Client: My target is a YdhG-like domain-containing protein from Arthrobacter: MADTIDEYIGALDEGLKEAAAKARRVIDAGLPEAESRMWHGHPVWFLDGEPVALLKAYSKYVTFGLWKGQQIKDPSGKLEAGSRRMASVKLASEQYVDEQLFADWLRQARELEQES

The starting design is this nanobody: QVQLVESGGGLVQAGGSLRLSCAASGRTFSFSVMAWFRQAPGKEREFVAAVTDDGFTVYADSVKGRFTISRDNAKNTVFLQMNSLKPEDTAVYYCAAFESYGTRGSRNRGAYWGQGTQVTVSS

Here is the predicted structure of the unmutated complex.
């Protein structure tokens, strides 16, 4: 069982590890003030106690998810709507990590939390 | 114990430029992210820009194209070059630095904040 985000990412197969590490770096840069920890068995980023972003690994990809992702303007169309207000993108390798696009999504996610 | 000290703030005319600096002193740490936030009177503190230790940068939409963040890893120092300043940029600017995960063996990374430097942009 991974107790830390570093352990969680470090346990992934190499291609997924690189994708998760790159995505984690973008999330840490986009939400540097967030508290981040393992929650429900995967990394989650919180602003003022509210969950905002997650990473979750599966066998073939890492999911980068946003709790209010359906409220994010995404001209690329890469954010896929999930349950409730969530949206996510699947990262099969580090090439799927679009740093500037993801940073823009994270900027909007922060703004949504400040409006609440 | 780590102290962050900002400098370079001041009064400047709209359209002008300022360069902010922030140095971390005390025990030497590796900071994975260094960042600038700002707070205008009557508003919440807002994110301005961040830079990772390997040079990836993130900017708030309101400053993109006008501000440039950079860092000197050897000196644990972050800079904010602010060009084309607008009255709306008037705020107290805060430096922040965030440790790498695992450096302290905790679930949360350490975070350090400066006391702020005033930037005033007159029209």

How does it sit?

Consultant: All structures and binding outcomes here are predictions, untested by experiment. Numbering runs sequentially along each chain, not by an antibody scheme.

The binder's CDR2 lies against two target helices: D54 forms a salt bridge with target R25, F56 packs against V26, A29 and E99, and V58 reaches A29 and A103. Framework residues F37 and F47 cover the target's P32 loop. In CDR3, F98 rests on target P32 and E33, Y101 touches R24 and S36, and R109 pairs with D28.

Client: What does the first round, D54Q+F56Y, do?

Consultant: It is predicted to be strongly deleterious, and the start remains the parent. Glutamine removes the charge that pairs with target R25, while tyrosine adds a hydroxyl near V26 and A29. No reliable pose emerges, so either mutation could be responsible.

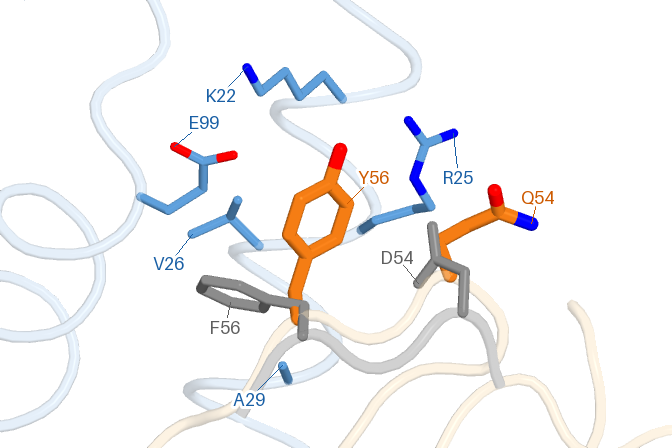
D54Q+F56Y near target R25, V26, A29 and E99, with old side chains gray, new ones orange and target residues blue. Only one of the repeated predictions is pictured each time, with dashes for its possible hydrogen bonds; the description keeps to bonds found in a majority of the models.

Client: And T52Y+Y101N?

Consultant: Predicted affinity is far lower, so the parent stays. The binder's T52 only grazes target R25 and A29, and a large ring may not fit there. Y101N also removes the ring that packs against target R24 and S36. Without a trustworthy pose, both explanations are conjecture.

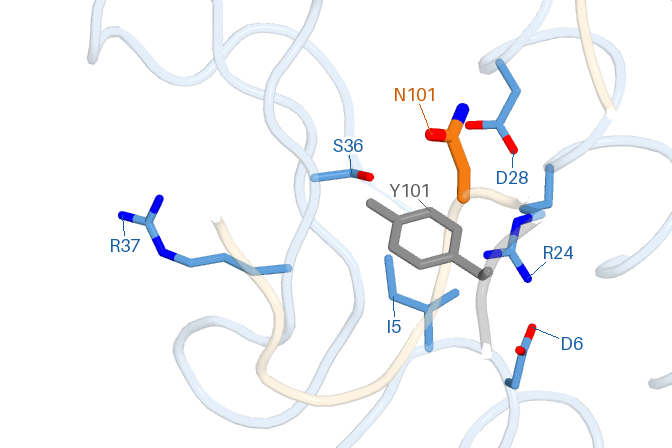
Y101N laid onto the earlier design's pose, near target D6, R24, D28 and S36.

Client: What about A35S+G102A?

Consultant: It underperforms in silico and is dropped. Binder position 35 skims target P32 either way. G102's backbone hydrogen bond to target D6 disappears, as does Y101's packing on R24. Alanine may reshape the loop, though the serine could also contribute.

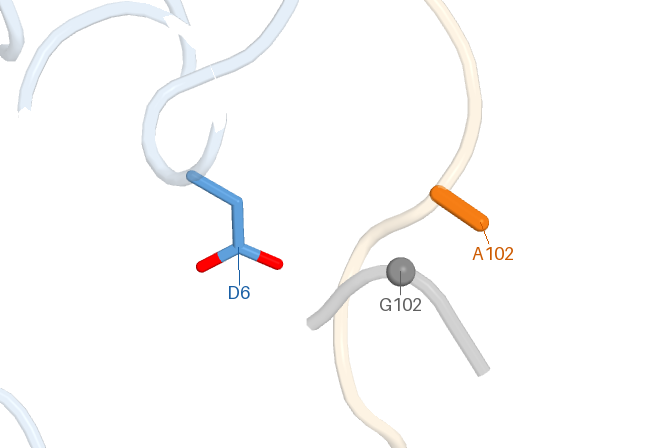
G102A beside target D6.

Client: How does A35V+F56H fare?

Consultant: It is expected to be a much weaker binder, and is set aside. Valine adds bulk near target P32, and histidine puts a more polar ring where F56 covers V26 and A29. The placement is too uncertain to tell which matters.

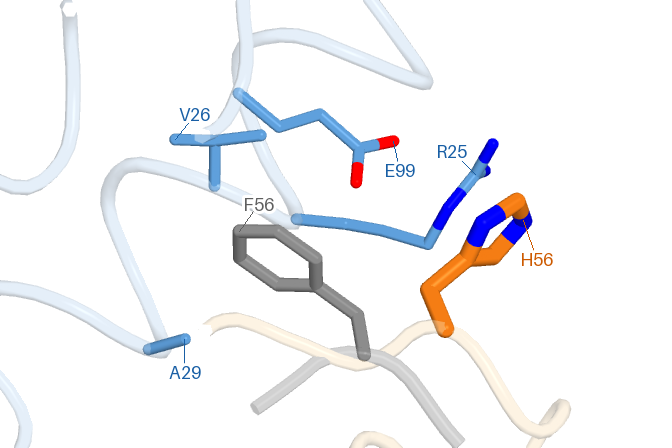
F56H with target R25, V26, A29 and E99.

Client: And F56M+G102F?

Consultant: That pair is predicted to be very harmful, leaving the parent unchanged. Methionine keeps target V26 and E99 but loses A29. The binder's F102 finds no lasting partner, the bond to target D6 goes, and Y101 again leaves R24. Both ends of the interface give something up.

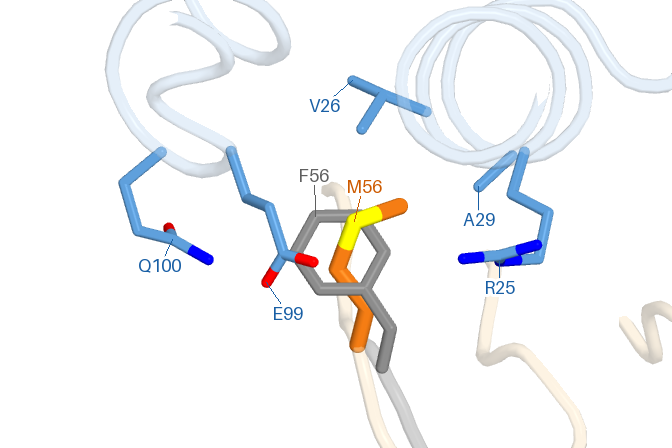
F56M among target R25, V26, A29, E99 and Q100.

Client: What happens with F56N+F98G?

Consultant: It underperforms badly in silico and is discarded, with no dependable pose. Two binder rings go at once, one from target V26 and A29, the other from P32 and E33. Losing so much nonpolar surface is a plausible cause.

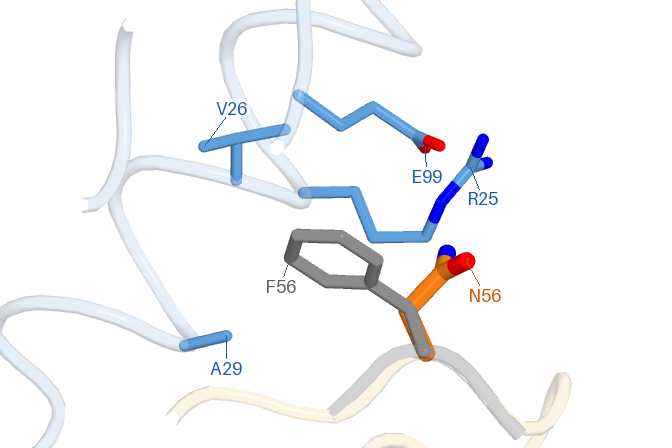
F56N laid onto the earlier design's pose, near target R25, V26, A29 and E99.

Client: What about Y101N+G102R?

Consultant: This is predicted to be beneficial and becomes the parent. The binder's N101 gives up tyrosine's contacts with target R24 and S36 and hydrogen-bonds to D6, which G102 previously held. R102 has no stable partner, so the contacts hardly explain the gain. Still, Y101N is evidently not always costly, which casts suspicion on T52Y in the earlier pairing.

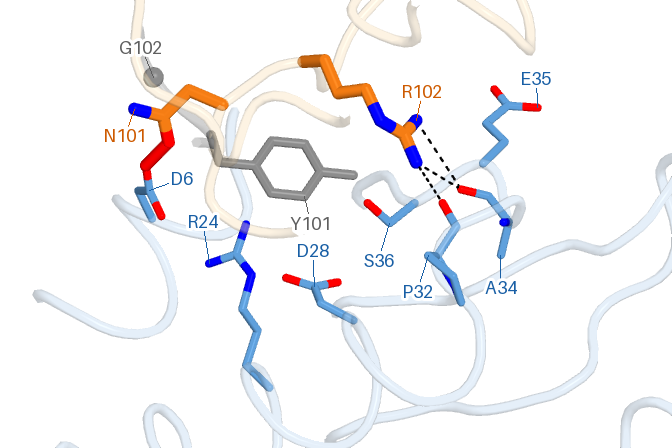
Y101N+G102R near target D6, R24, D28 and S36.

Client: From there, F98K+R102G?

Consultant: Predicted affinity is higher again, and this is the new parent. Where F98 packed on target P32 and E33, lysine forms a salt bridge with D28 and a hydrogen bond to the A34 backbone. The binder's V33 and A35 now pack on P32, and W113 on E33, although D61 loses target R107. The restored glycine only brushes D6. Lysine's pairing with an acidic side chain is the likelier benefit, but it is not isolated.

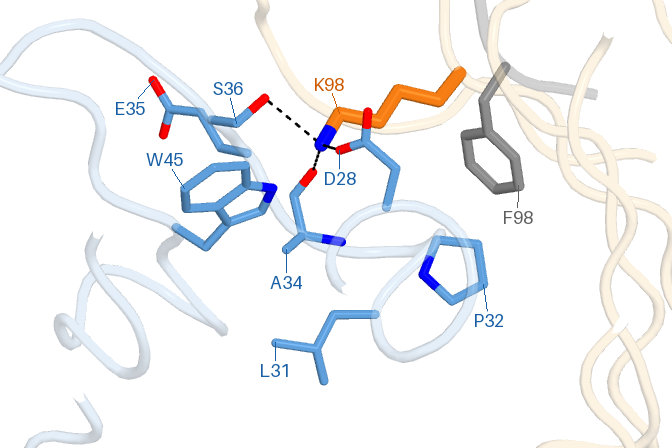
F98K with target D28, P32 and A34.

Client: How about F56L+S106A?

Consultant: It is predicted to be neutral, so the parent stands. Leucine keeps target V26, A29 and E99, losing only the R25 contact F56 makes in this parent. Binder position 106 remains peripheral. An aliphatic side chain apparently can replace the ring at 56.

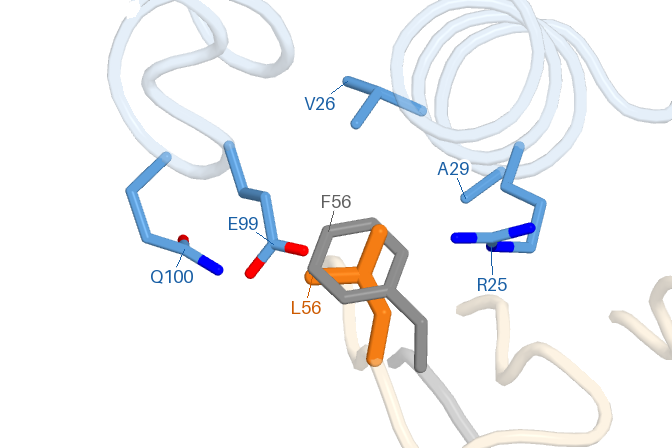
F56L against target R25, V26, A29 and E99.

Client: And G102E+S106G?

Consultant: Predicted affinity is about the same, and neither mutation is kept. Where glycine skimmed target D6, glutamate hydrogen-bonds to T4 and the I5 backbone. G106 makes only glancing contacts, and the binder's R107 gains a salt bridge with target E35. Repulsion between the new glutamate and D6 may offset these additions.

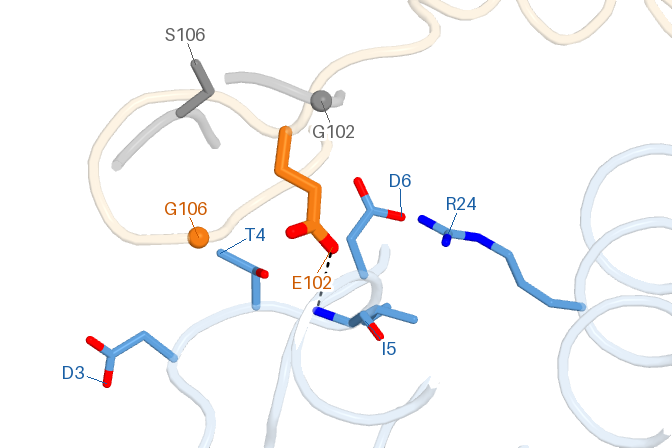
G102E+S106G near target T4, I5 and D6, with the old binder laid onto the new pose.

Client: What does D54Y+F56Y do?

Consultant: It is expected to be a far weaker binder and is rejected. Y54 packs on target R25 but cannot form the salt bridge. Y56 hydrogen-bonds to the backbone of target E99 while losing R25 and V26. This echoes the first round, but both rounds combine loss of the aspartate with F56Y, so the causes remain entangled.

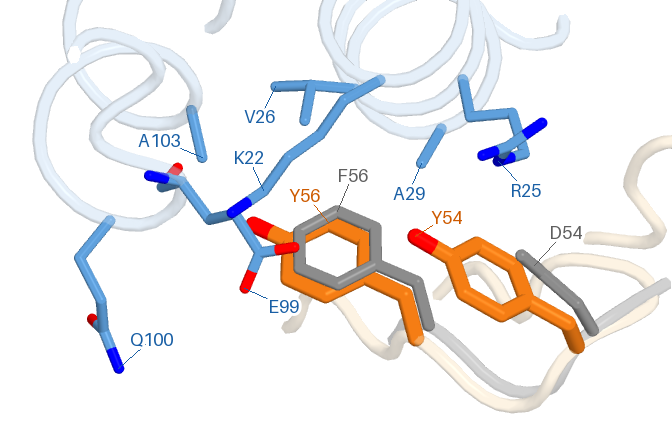
D54Y+F56Y near target R25, V26, A29 and E99.

Client: And F56R+R104K?

Consultant: The pair is predicted to be harmless, without displacing the parent. R56 leaves target V26 and A29 for a salt bridge with E99, despite the like charge of nearby K22. K104 loses arginine's bridge to target D3, while the binder's D53 gains one with R25. New charge pairs may compensate for the lost contacts, so position 56 need not be hydrophobic.

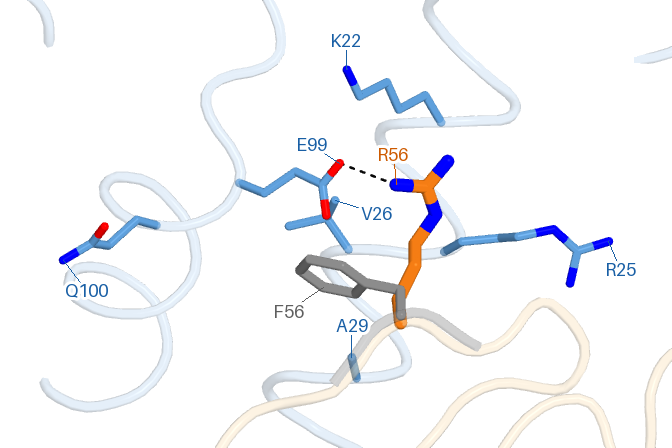
F56R near target K22, V26, A29 and E99.

Client: What about T52N+F56S?

Consultant: It is predicted to be deleterious and is not kept. N52 hydrogen-bonds to the backbone of target R25 but loses threonine's packing on A29. S56 holds no consistent contact. Serine is probably too short to reach what phenylalanine, leucine or arginine can, though T52N may share the cost.

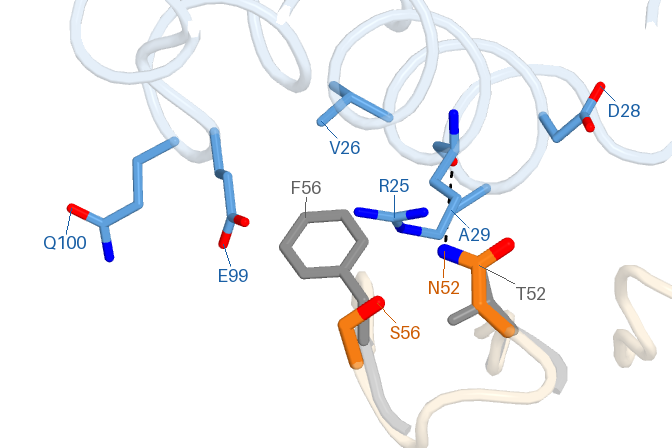
T52N+F56S near target R25, V26, A29 and E99.

Client: How does N101A+A111N fare?

Consultant: It performs on a par with the parent in silico, so the parent stays. N101 scarcely touches target D6 here, and alanine packs against it. N111 adds a hydrogen bond to the target's A34 backbone, and D61 regains its bridge to target R107, but K98's bridge to D28 becomes simple packing. Gains and losses seem to cancel.

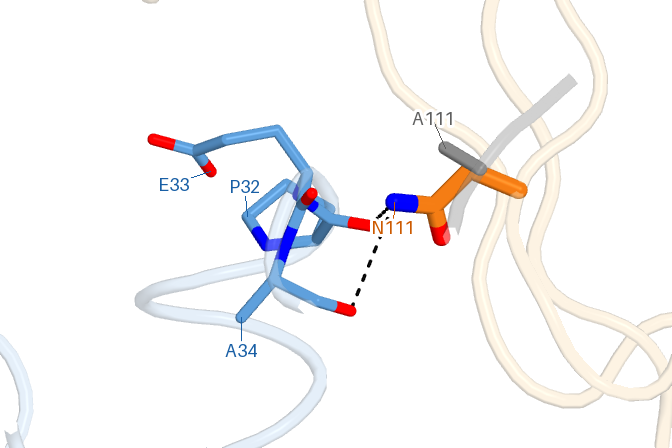
A111N beside target P32, E33 and A34.

Client: And N101Y+G110S?

Consultant: This outperforms the parent in silico and replaces it. The restored tyrosine packs on target D6, R24 and D28 and hydrogen-bonds to D28, whereas in the start it bonded to S36. S110 merely grazes target E35, but the binder's R109 gains a backbone-to-backbone hydrogen bond with target S36. Serine might steady the loop, or tyrosine might fit better alongside K98; the pair cannot separate these.

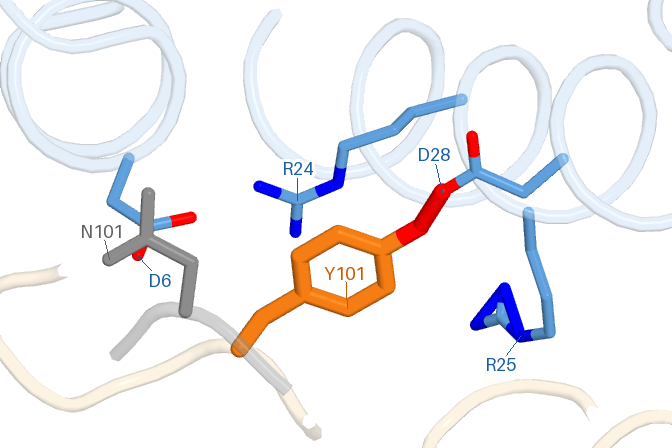
N101Y near target D6, R24, R25 and D28, with the old binder laid onto the new pose.

Client: What about V58Y+Y101N?

Consultant: Predicted affinity is much lower, and the parent is retained. Y58 hydrogen-bonds to target D104 and R107 but loses valine's contact with A29, and F56 slips off V26. N101 gives up the packing on target R24 and D28 and the bond to D28. The larger residue may shift CDR2, though either mutation could explain the drop.

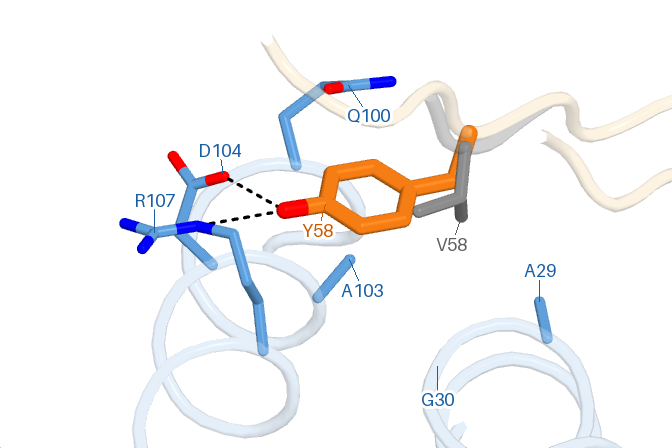
V58Y near target A29, A103, D104 and R107.

Client: Which design comes out best overall?

Consultant: The parent from the N101Y+G110S round: QVQLVESGGGLVQAGGSLRLSCAASGRTFSFSVMAWFRQAPGKEREFVAAVTDDGFTVYADSVKGRFTISRDNAKNTVFLQMNSLKPEDTAVYYCAAKESYGTRGSRNRSAYWGQGTQVTVSS

Positions 101 and 102 have returned to their original residues, so it differs from the start only by F98K+G110S. It is expected to be a much stronger binder, and its interface is confidently modelled.

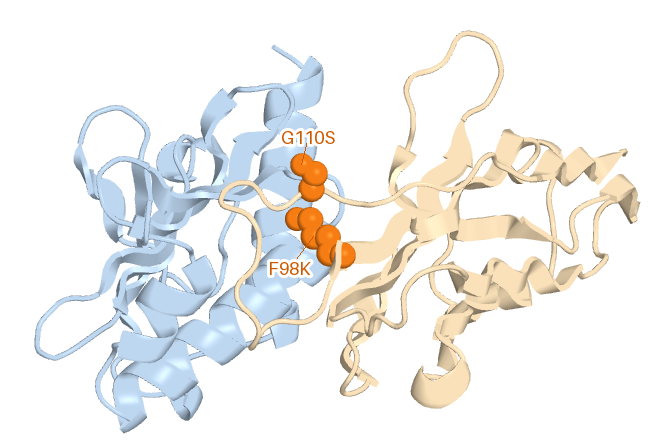
The final complex, with the target pale blue, the binder pale orange and side chains that differ from the start as orange spheres.

Client: So what does this target want from a binder?

Consultant: The predictions favor surrounding target D28 with positive charges and hydrogen-bond donors, here the binder's K98, R109 and Y101, with further bonds to the backbone of target A34 and S36. They favor acidic partners for the target's arginines: D54 for R25 and, less consistently, D61 for R107. Target P32 and E33 are covered by the binder's aromatic F37, F47 and W113, and target A29 by the compact A50 and V58.

Binder position 56 seems to need either nonpolar packing on target V26 and A29, from phenylalanine or leucine, or arginine's reach to E99. Positions 102 and 106 tolerate some variation.

The predictions argue against removing the charge at binder position 54, placing short polar residues or tyrosine at 56, and putting bulky rings at 52 or 58. These mutations all come in pairs, so each warning is provisional. Extra hydrogen bonds alone do not ensure higher predicted affinity, especially when existing packing or salt bridges are lost.